Biochemist: The target is a DUF4258 domain-containing protein from Bacillales: MTTDKVLVVLKKSHELNKLKQAVTGEKGAIIAGRHTKERYSTRGYFENDISSCLLTGEIVEIKEGYNSRYKKTCRNLTVEGVDEDGNYIICIFSEISKRKNIYNVVTLMPPCDRKRFGKLVA

The starting nanobody, numbered sequentially along its chain, is: DVQLVESGGGLVQAGGSLGLSCAASGTIDSILIVGWYRQAPGKQREMVATSYSGGTTEYADSAKGRFTISRDNAKNTVYLQMNSLKPEDTAVYYCNYAILLPDYPVGDYWGQGTQVTVSS

Structure prediction before any mutation:
Amino acid sequence: MTTDKVLVVLKKSHELNKLKQAVTGEKGAIIAGRHTKERYSTRGYFENDISSCLLTGEIVEIKEGYNSRYKKTCRNLTVEGVDEDGNYIICIFSEISKRKNIYNVVTLMPPCDRKRFGKLVA
Amino acid sequence: DVQLVESGGGLVQAGGSLGLSCAASGTIDSILIVGWYRQAPGKQREMVATSYSGGTTEYADSAKGRFTISRDNAKNTVYLQMNSLKPEDTAVYYCNYAILLPDYPVGDYWGQGTQVTVSS
């Protein structure tokens, strides 16, 4: 294992711990807008599925993207784990504040493409 | 529209105590993170204490054991109890709120600051 791969693994583990602290409010926060909550509730997902995903899962992707709600470039973290019913679930978060450990929920979805992190199946 | 009202600063002798408070008012969906920062002349602003919505608190090393942050969510108020004060605690103290606004993203709000002076 090269030094670069070890550093990537350690960074992802650290980032996952930050998300775990945020979802419980222990350190930071995870927030979702009303429309986001309505969308994933229509798919049968709830807040405890986010916690389950974080406790059982791993970060599969971190990449930058523009977040129009907050009008800035944010790191987006994609986590794949298991929901409360034991099914695979993908949770995507935007990092809104690194210093305060605040994340916004972008979406919750089932994986539909195993090559990466799946596409949504309506 | 959020307003912060700070109070409690002043002059105190070394070894003494002061309590600071900061109340937030306005249209607020929820208060996520609150804290206290300070800035001494010629220095950068530094975190003193932070309170998270889940009940966890964090303190700067210089404040641990002497300062206590608390919050009253019903009153949208954060407090800082400062005991065993030292001359190096002299600074302007600022409250800081991370607030979720209705139909808006998270807002970051700062108080105007209150002077704390600790004499030898």

Structural biologist: All structures and binding effects here are computed, not measured, and may be mistaken.

Biochemist: What does Y52V do in the nanobody's CDR2?

Structural biologist: This mutant is expected to be a weaker binder than the starting design. Tyr52 lies against the target's Glu26, Lys27 and Gly28, whereas with valine no reliable binding mode emerges. Valine is probably too short to cover that loop.

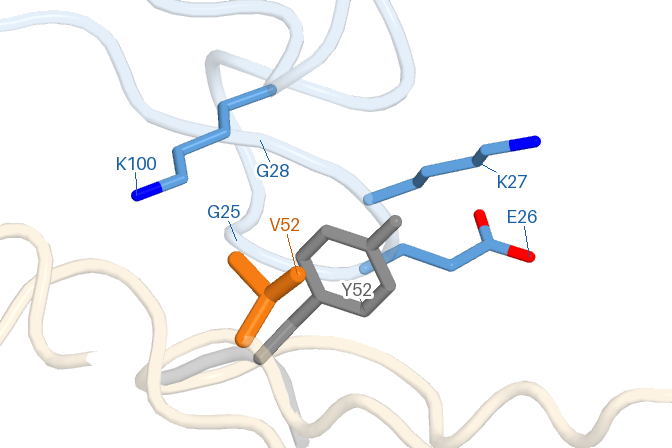
Y52V overlaid on the parent's pose near target residues Gly25 to Gly28 and Lys100, with the old side chain gray, the new one orange and the target blue. Dashes in these pictures mark polar contacts in a single prediction; only those that persist from model to model count as bonds in the text.

Biochemist: And Y52N/D108N?

Structural biologist: It scores below the parent, with no dependable placement. It gives up both the Tyr52 ring and the salt bridge from CDR3's Asp108 to the target's Lys100, which neutral asparagine cannot form. Either loss could be responsible.

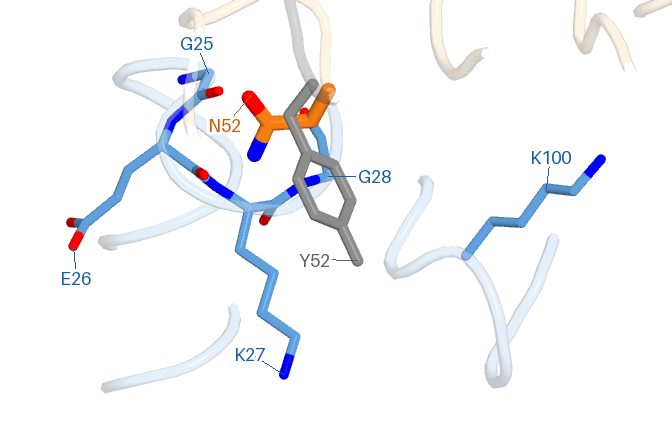
Y52N overlaid on the parent's pose, with target residues Gly25 to Gly28 and Lys100.

Biochemist: What about Y97R/A98I in CDR3?

Structural biologist: The predicted effect is negative, and the docking becomes uncertain. In the parent, Tyr97 has no consistent target contact, while Ala98 rests against the target's Lys100. Isoleucine may crowd that lysine, or arginine may disturb CDR3.

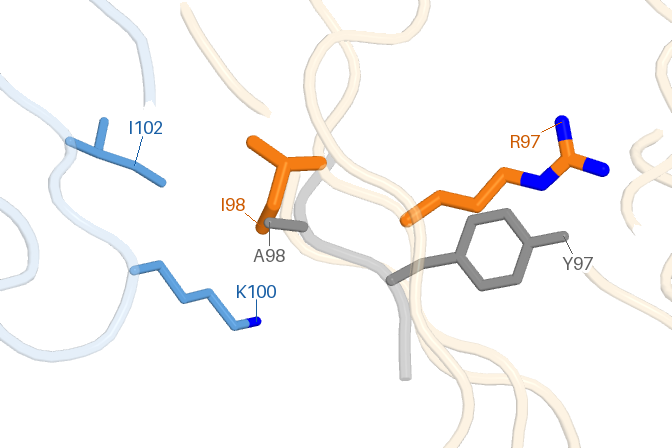
Y97R/A98I with the target's Lys100 and Ile102.

Biochemist: How does V34A in CDR1 fare?

Structural biologist: It is expected to be a stronger binder, and becomes the parent. Neither valine nor alanine steadily touches the target here, but the nanobody's Tyr104 gains contact with the target's Ala32 and Gly33. Perhaps the smaller side chain lets CDR3 settle differently, an indirect effect.

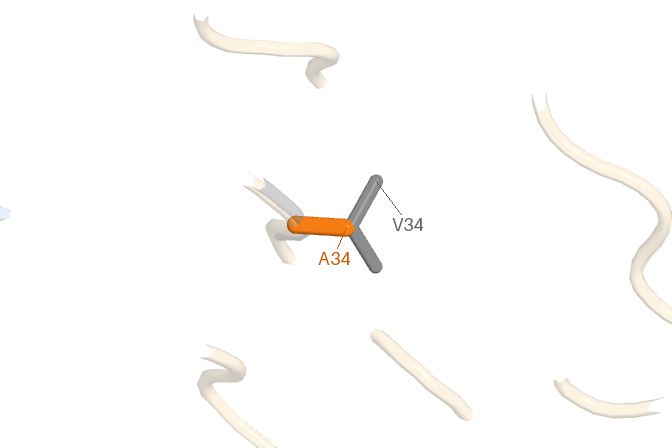
V34A, with no target residue close enough to draw.

Biochemist: Staying in CDR1, what comes of L32A/I33Y?

Structural biologist: That scores far below the parent, and no convincing complex forms. Leu32 normally meets the target's Ala29 and Ile31, and Ile33 meets its Gly28, Lys100 and Ile102. Alanine may leave a hydrophobic gap and tyrosine may overfill its space, but their effects cannot be separated.

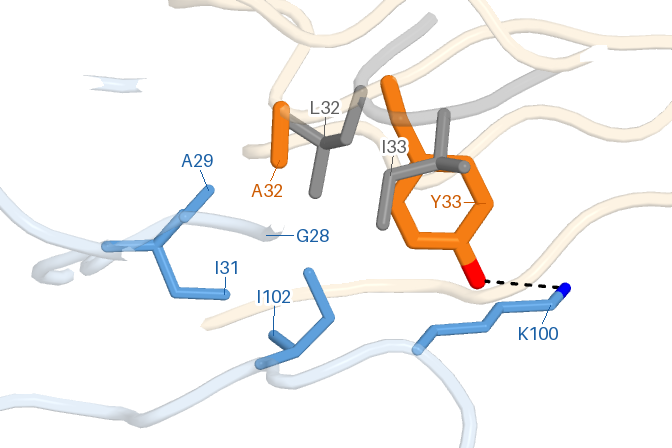
L32A/I33Y with the target's Gly28, Ala29, Ile31, Lys100 and Ile102.

Biochemist: And I33V/S53I, spanning CDR1 and CDR2?

Structural biologist: The predicted effect is positive, so both substitutions carry forward. Val33 keeps the target's Lys100 and Ile102 but no longer reaches Gly28. Ile53, like the serine before it, only grazes the target's Gly25 and Gly28, and the nanobody's Tyr104 loses the target's Ala32. These contacts don't explain the gain, and neither substitution can be credited alone.

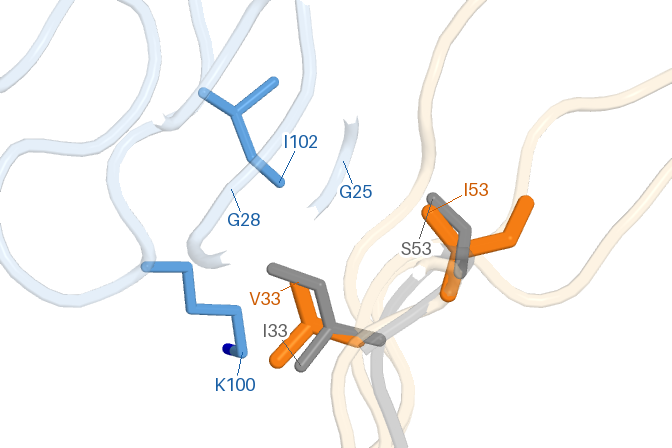
I33V/S53I with the target's Gly25, Gly28, Lys100 and Ile102.

Biochemist: What happens with E58R in CDR2?

Structural biologist: The mutant is expected to be a much weaker binder. Glu58 lies alongside the target's Lys27 and forms a salt bridge with it; with arginine, the placement is unreliable. Putting a positive charge beside lysine likely turns attraction into repulsion.

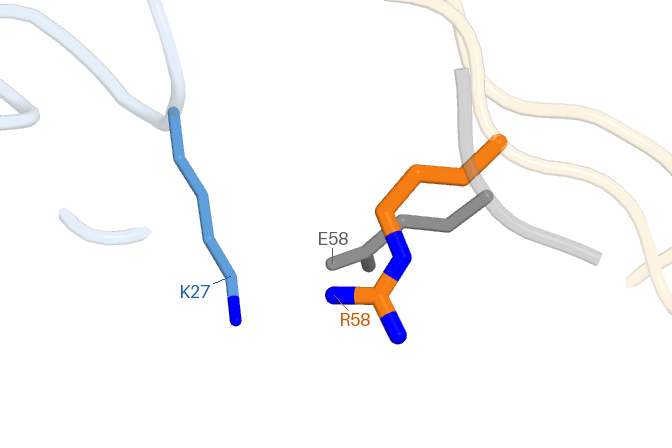
E58R with the target's Lys27.

Biochemist: How about N96W in CDR3?

Structural biologist: The predicted effect is strongly negative. Asn96 hydrogen-bonds to the target's Lys100, while the tryptophan mutant finds no clear binding mode. The large ring lacks asparagine's hydrogen-bond-accepting oxygen and may not fit.

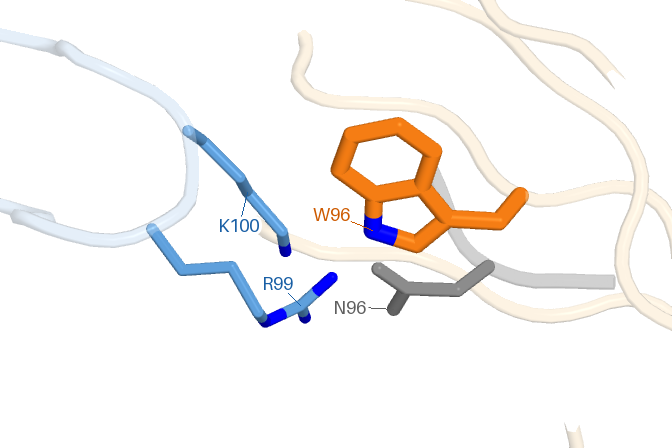
N96W with the target's Arg99 and Lys100.

Biochemist: Back in CDR2, what does Y52R give?

Structural biologist: It scores below the parent. The nanobody docks differently, with Arg52 against the target's Glu80 and Tyr88 instead of the Glu26 to Gly28 loop. Arginine apparently cannot stand in for the ring at the original site, despite the acidic Glu26 there.

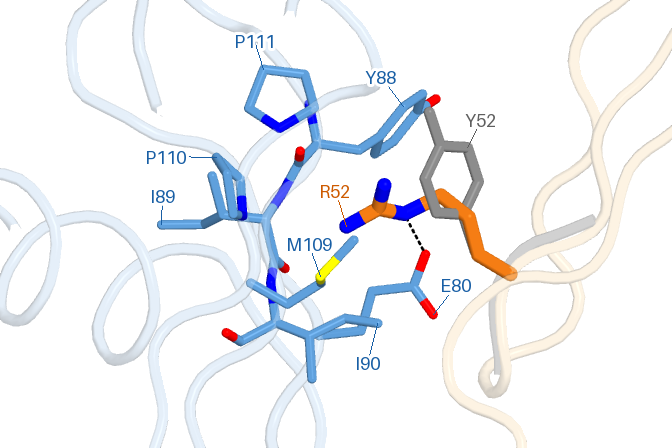
Y52R with the parent overlaid on the new pose, among target residues including Glu80 and Tyr88.

Biochemist: And N96P/D103Q, both in CDR3?

Structural biologist: A much weaker binder is expected, with no trustworthy pose. Proline cannot reproduce Asn96's side-chain hydrogen bond to the target's Lys100, and may distort the backbone. Asp103 only brushes the target's Arg34, so I suspect the proline, though losing that negative charge could contribute.

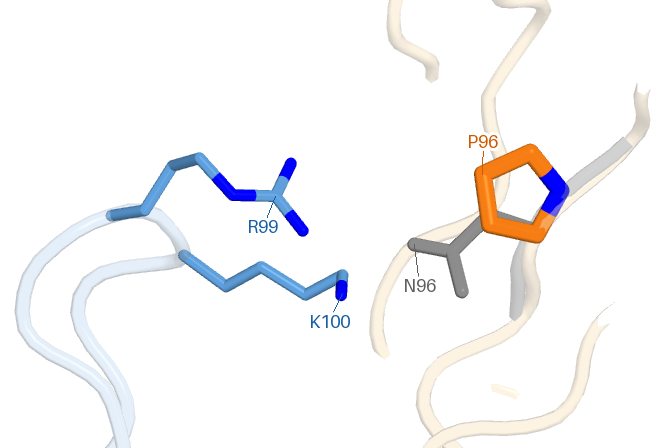
N96P overlaid on the parent's pose, with the target's Arg99 and Lys100.

Biochemist: What is the effect of T56S in CDR2?

Structural biologist: It scores about level with the parent, which keeps threonine. Both residues sit against the target's Glu26 and hydrogen-bond to its backbone. That suggests the shared hydroxyl matters more than threonine's methyl group.

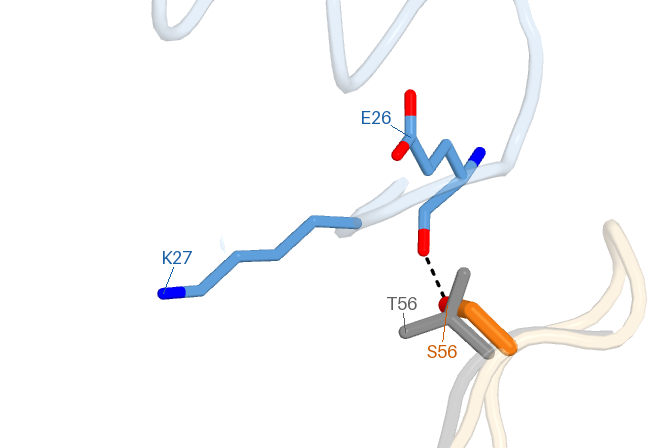
T56S with the target's Glu26 and Lys27.

Biochemist: What about D108P in CDR3?

Structural biologist: This one falls far below the parent in score, and its docking is unresolved. Proline removes the carboxylate that pairs with the target's Lys100 and restricts the backbone. Both mutants lacking Asp108 fare worse, which fits a useful salt bridge, although each changes more than that charge.

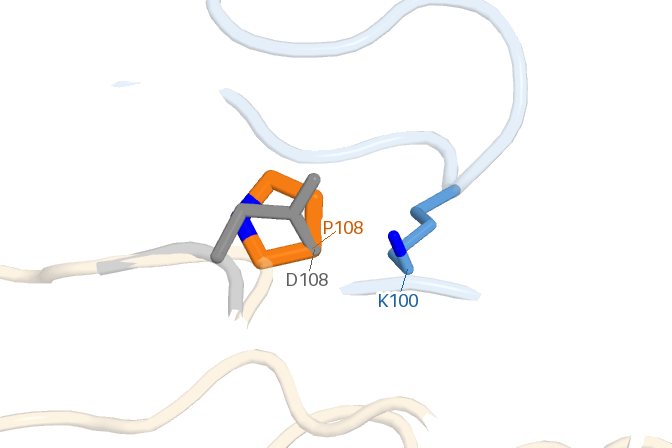
D108P overlaid on the parent's pose, with the target's Lys100.

Biochemist: How does Y52E compare?

Structural biologist: Its predicted effect is strongly negative, leaving no credible pose. Glutamate could in principle pair with the target's Lys27, but it also brings negative charge near Glu26 and gives up the ring's packing. With valine, arginine and the asparagine-containing mutant also losing ground, that loop seems to favor tyrosine's broad, flat face.

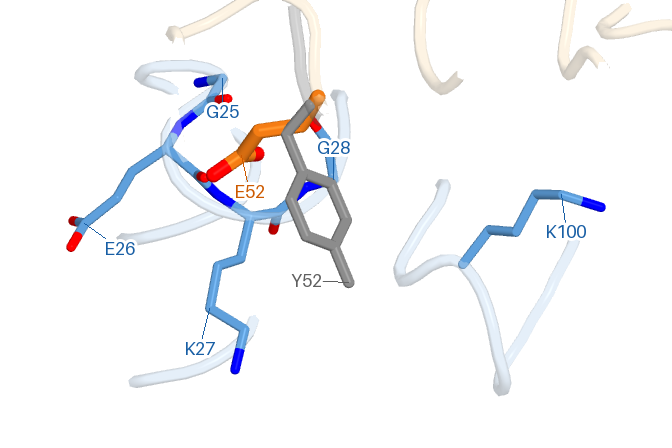
Y52E overlaid on the parent's pose, with target residues Gly25 to Gly28 and Lys100.

Biochemist: And A98F in CDR3?

Structural biologist: It is expected to be a far weaker binder. Alanine's methyl group tucks against the target's Lys100, and with phenylalanine no well-defined complex appears. There is probably little spare room, consistent with the earlier mutant carrying isoleucine here.

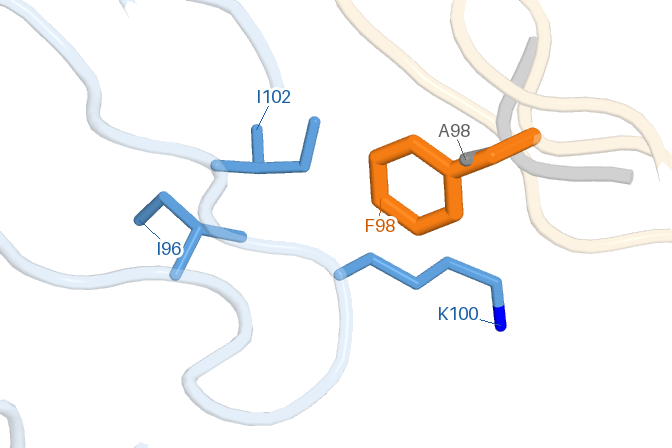
A98F with the target's Ile96, Lys100 and Ile102.

Biochemist: What does P105L do in CDR3?

Structural biologist: The mutant scores above the parent and replaces it. Pro105 touches the target's Tyr70; leucine keeps that contact and adds Arg69. Its longer nonpolar side chain plausibly covers more of the tyrosine ring and arginine's hydrocarbon stem, and the backbone may also gain freedom.

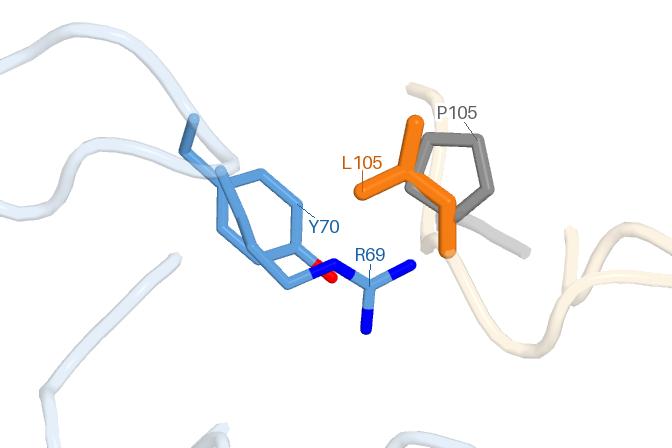
P105L with the target's Arg69 and Tyr70.

Biochemist: And Y104F, next door?

Structural biologist: The predicted effect is neutral, so tyrosine stays. Either ring lies against the target's Gly33 and Arg34, at the start of a helix, suggesting that the hydroxyl adds little.

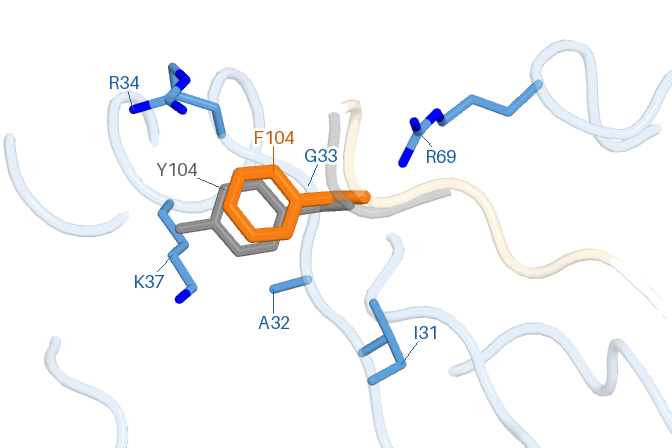
Y104F with target residues Ile31 to Arg34, Lys37 and Arg69.

Biochemist: Which design comes out best overall?

Structural biologist: The one carrying I33V/V34A/S53I/P105L, which is expected to be a much stronger binder than the start and has a confidently modelled interface. Its sequence is: DVQLVESGGGLVQAGGSLGLSCAASGTIDSILVAGWYRQAPGKQREMVATSYIGGTTEYADSAKGRFTISRDNAKNTVYLQMNSLKPEDTAVYYCNYAILLPDYLVGDYWGQGTQVTVSS

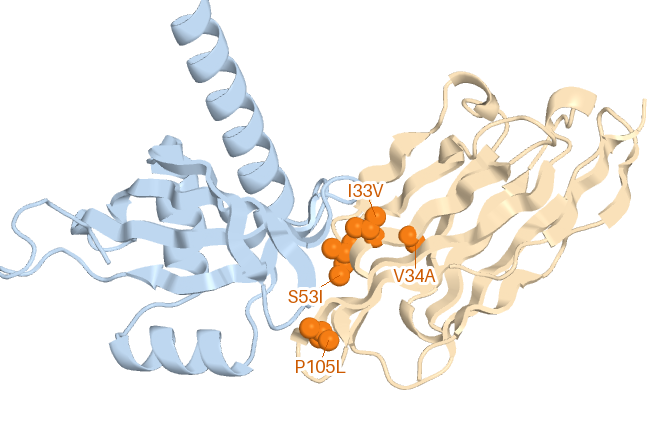
The final complex, with the target pale blue, the nanobody pale orange and side chains that differ from the start as orange spheres.

Biochemist: So what does this target want from a binder?

Structural biologist: Along the target's Gly25 to Gly28 loop, the predictions favor tyrosine at nanobody position 52, a small hydroxyl side chain at 56 and an acid at 58 facing Lys27. The nanobody's Gly54 adds a backbone hydrogen bond to Gly25.

Around the target's Lys100, they favor compact, complementary neighbors: Asn96 for hydrogen bonding, Asp108 for charge pairing and a small Ala98.

The target's Ile31 and Ile102 are covered by aliphatic side chains from the nanobody's Leu32, Val33, Leu100 and Val106. Further along, the predictions favor leucine at 105 against the target's Arg69 and Tyr70, accept either tyrosine or phenylalanine at 104, and prefer alanine to valine at 34, away from the contact surface.

They argue against replacing the ring at 52, positive charge at 58, bulk at 96 or 98, and proline at 108. Shrinking 32 while enlarging 33 is also disfavored, as is proline at 96, though those changes appear only in double mutants.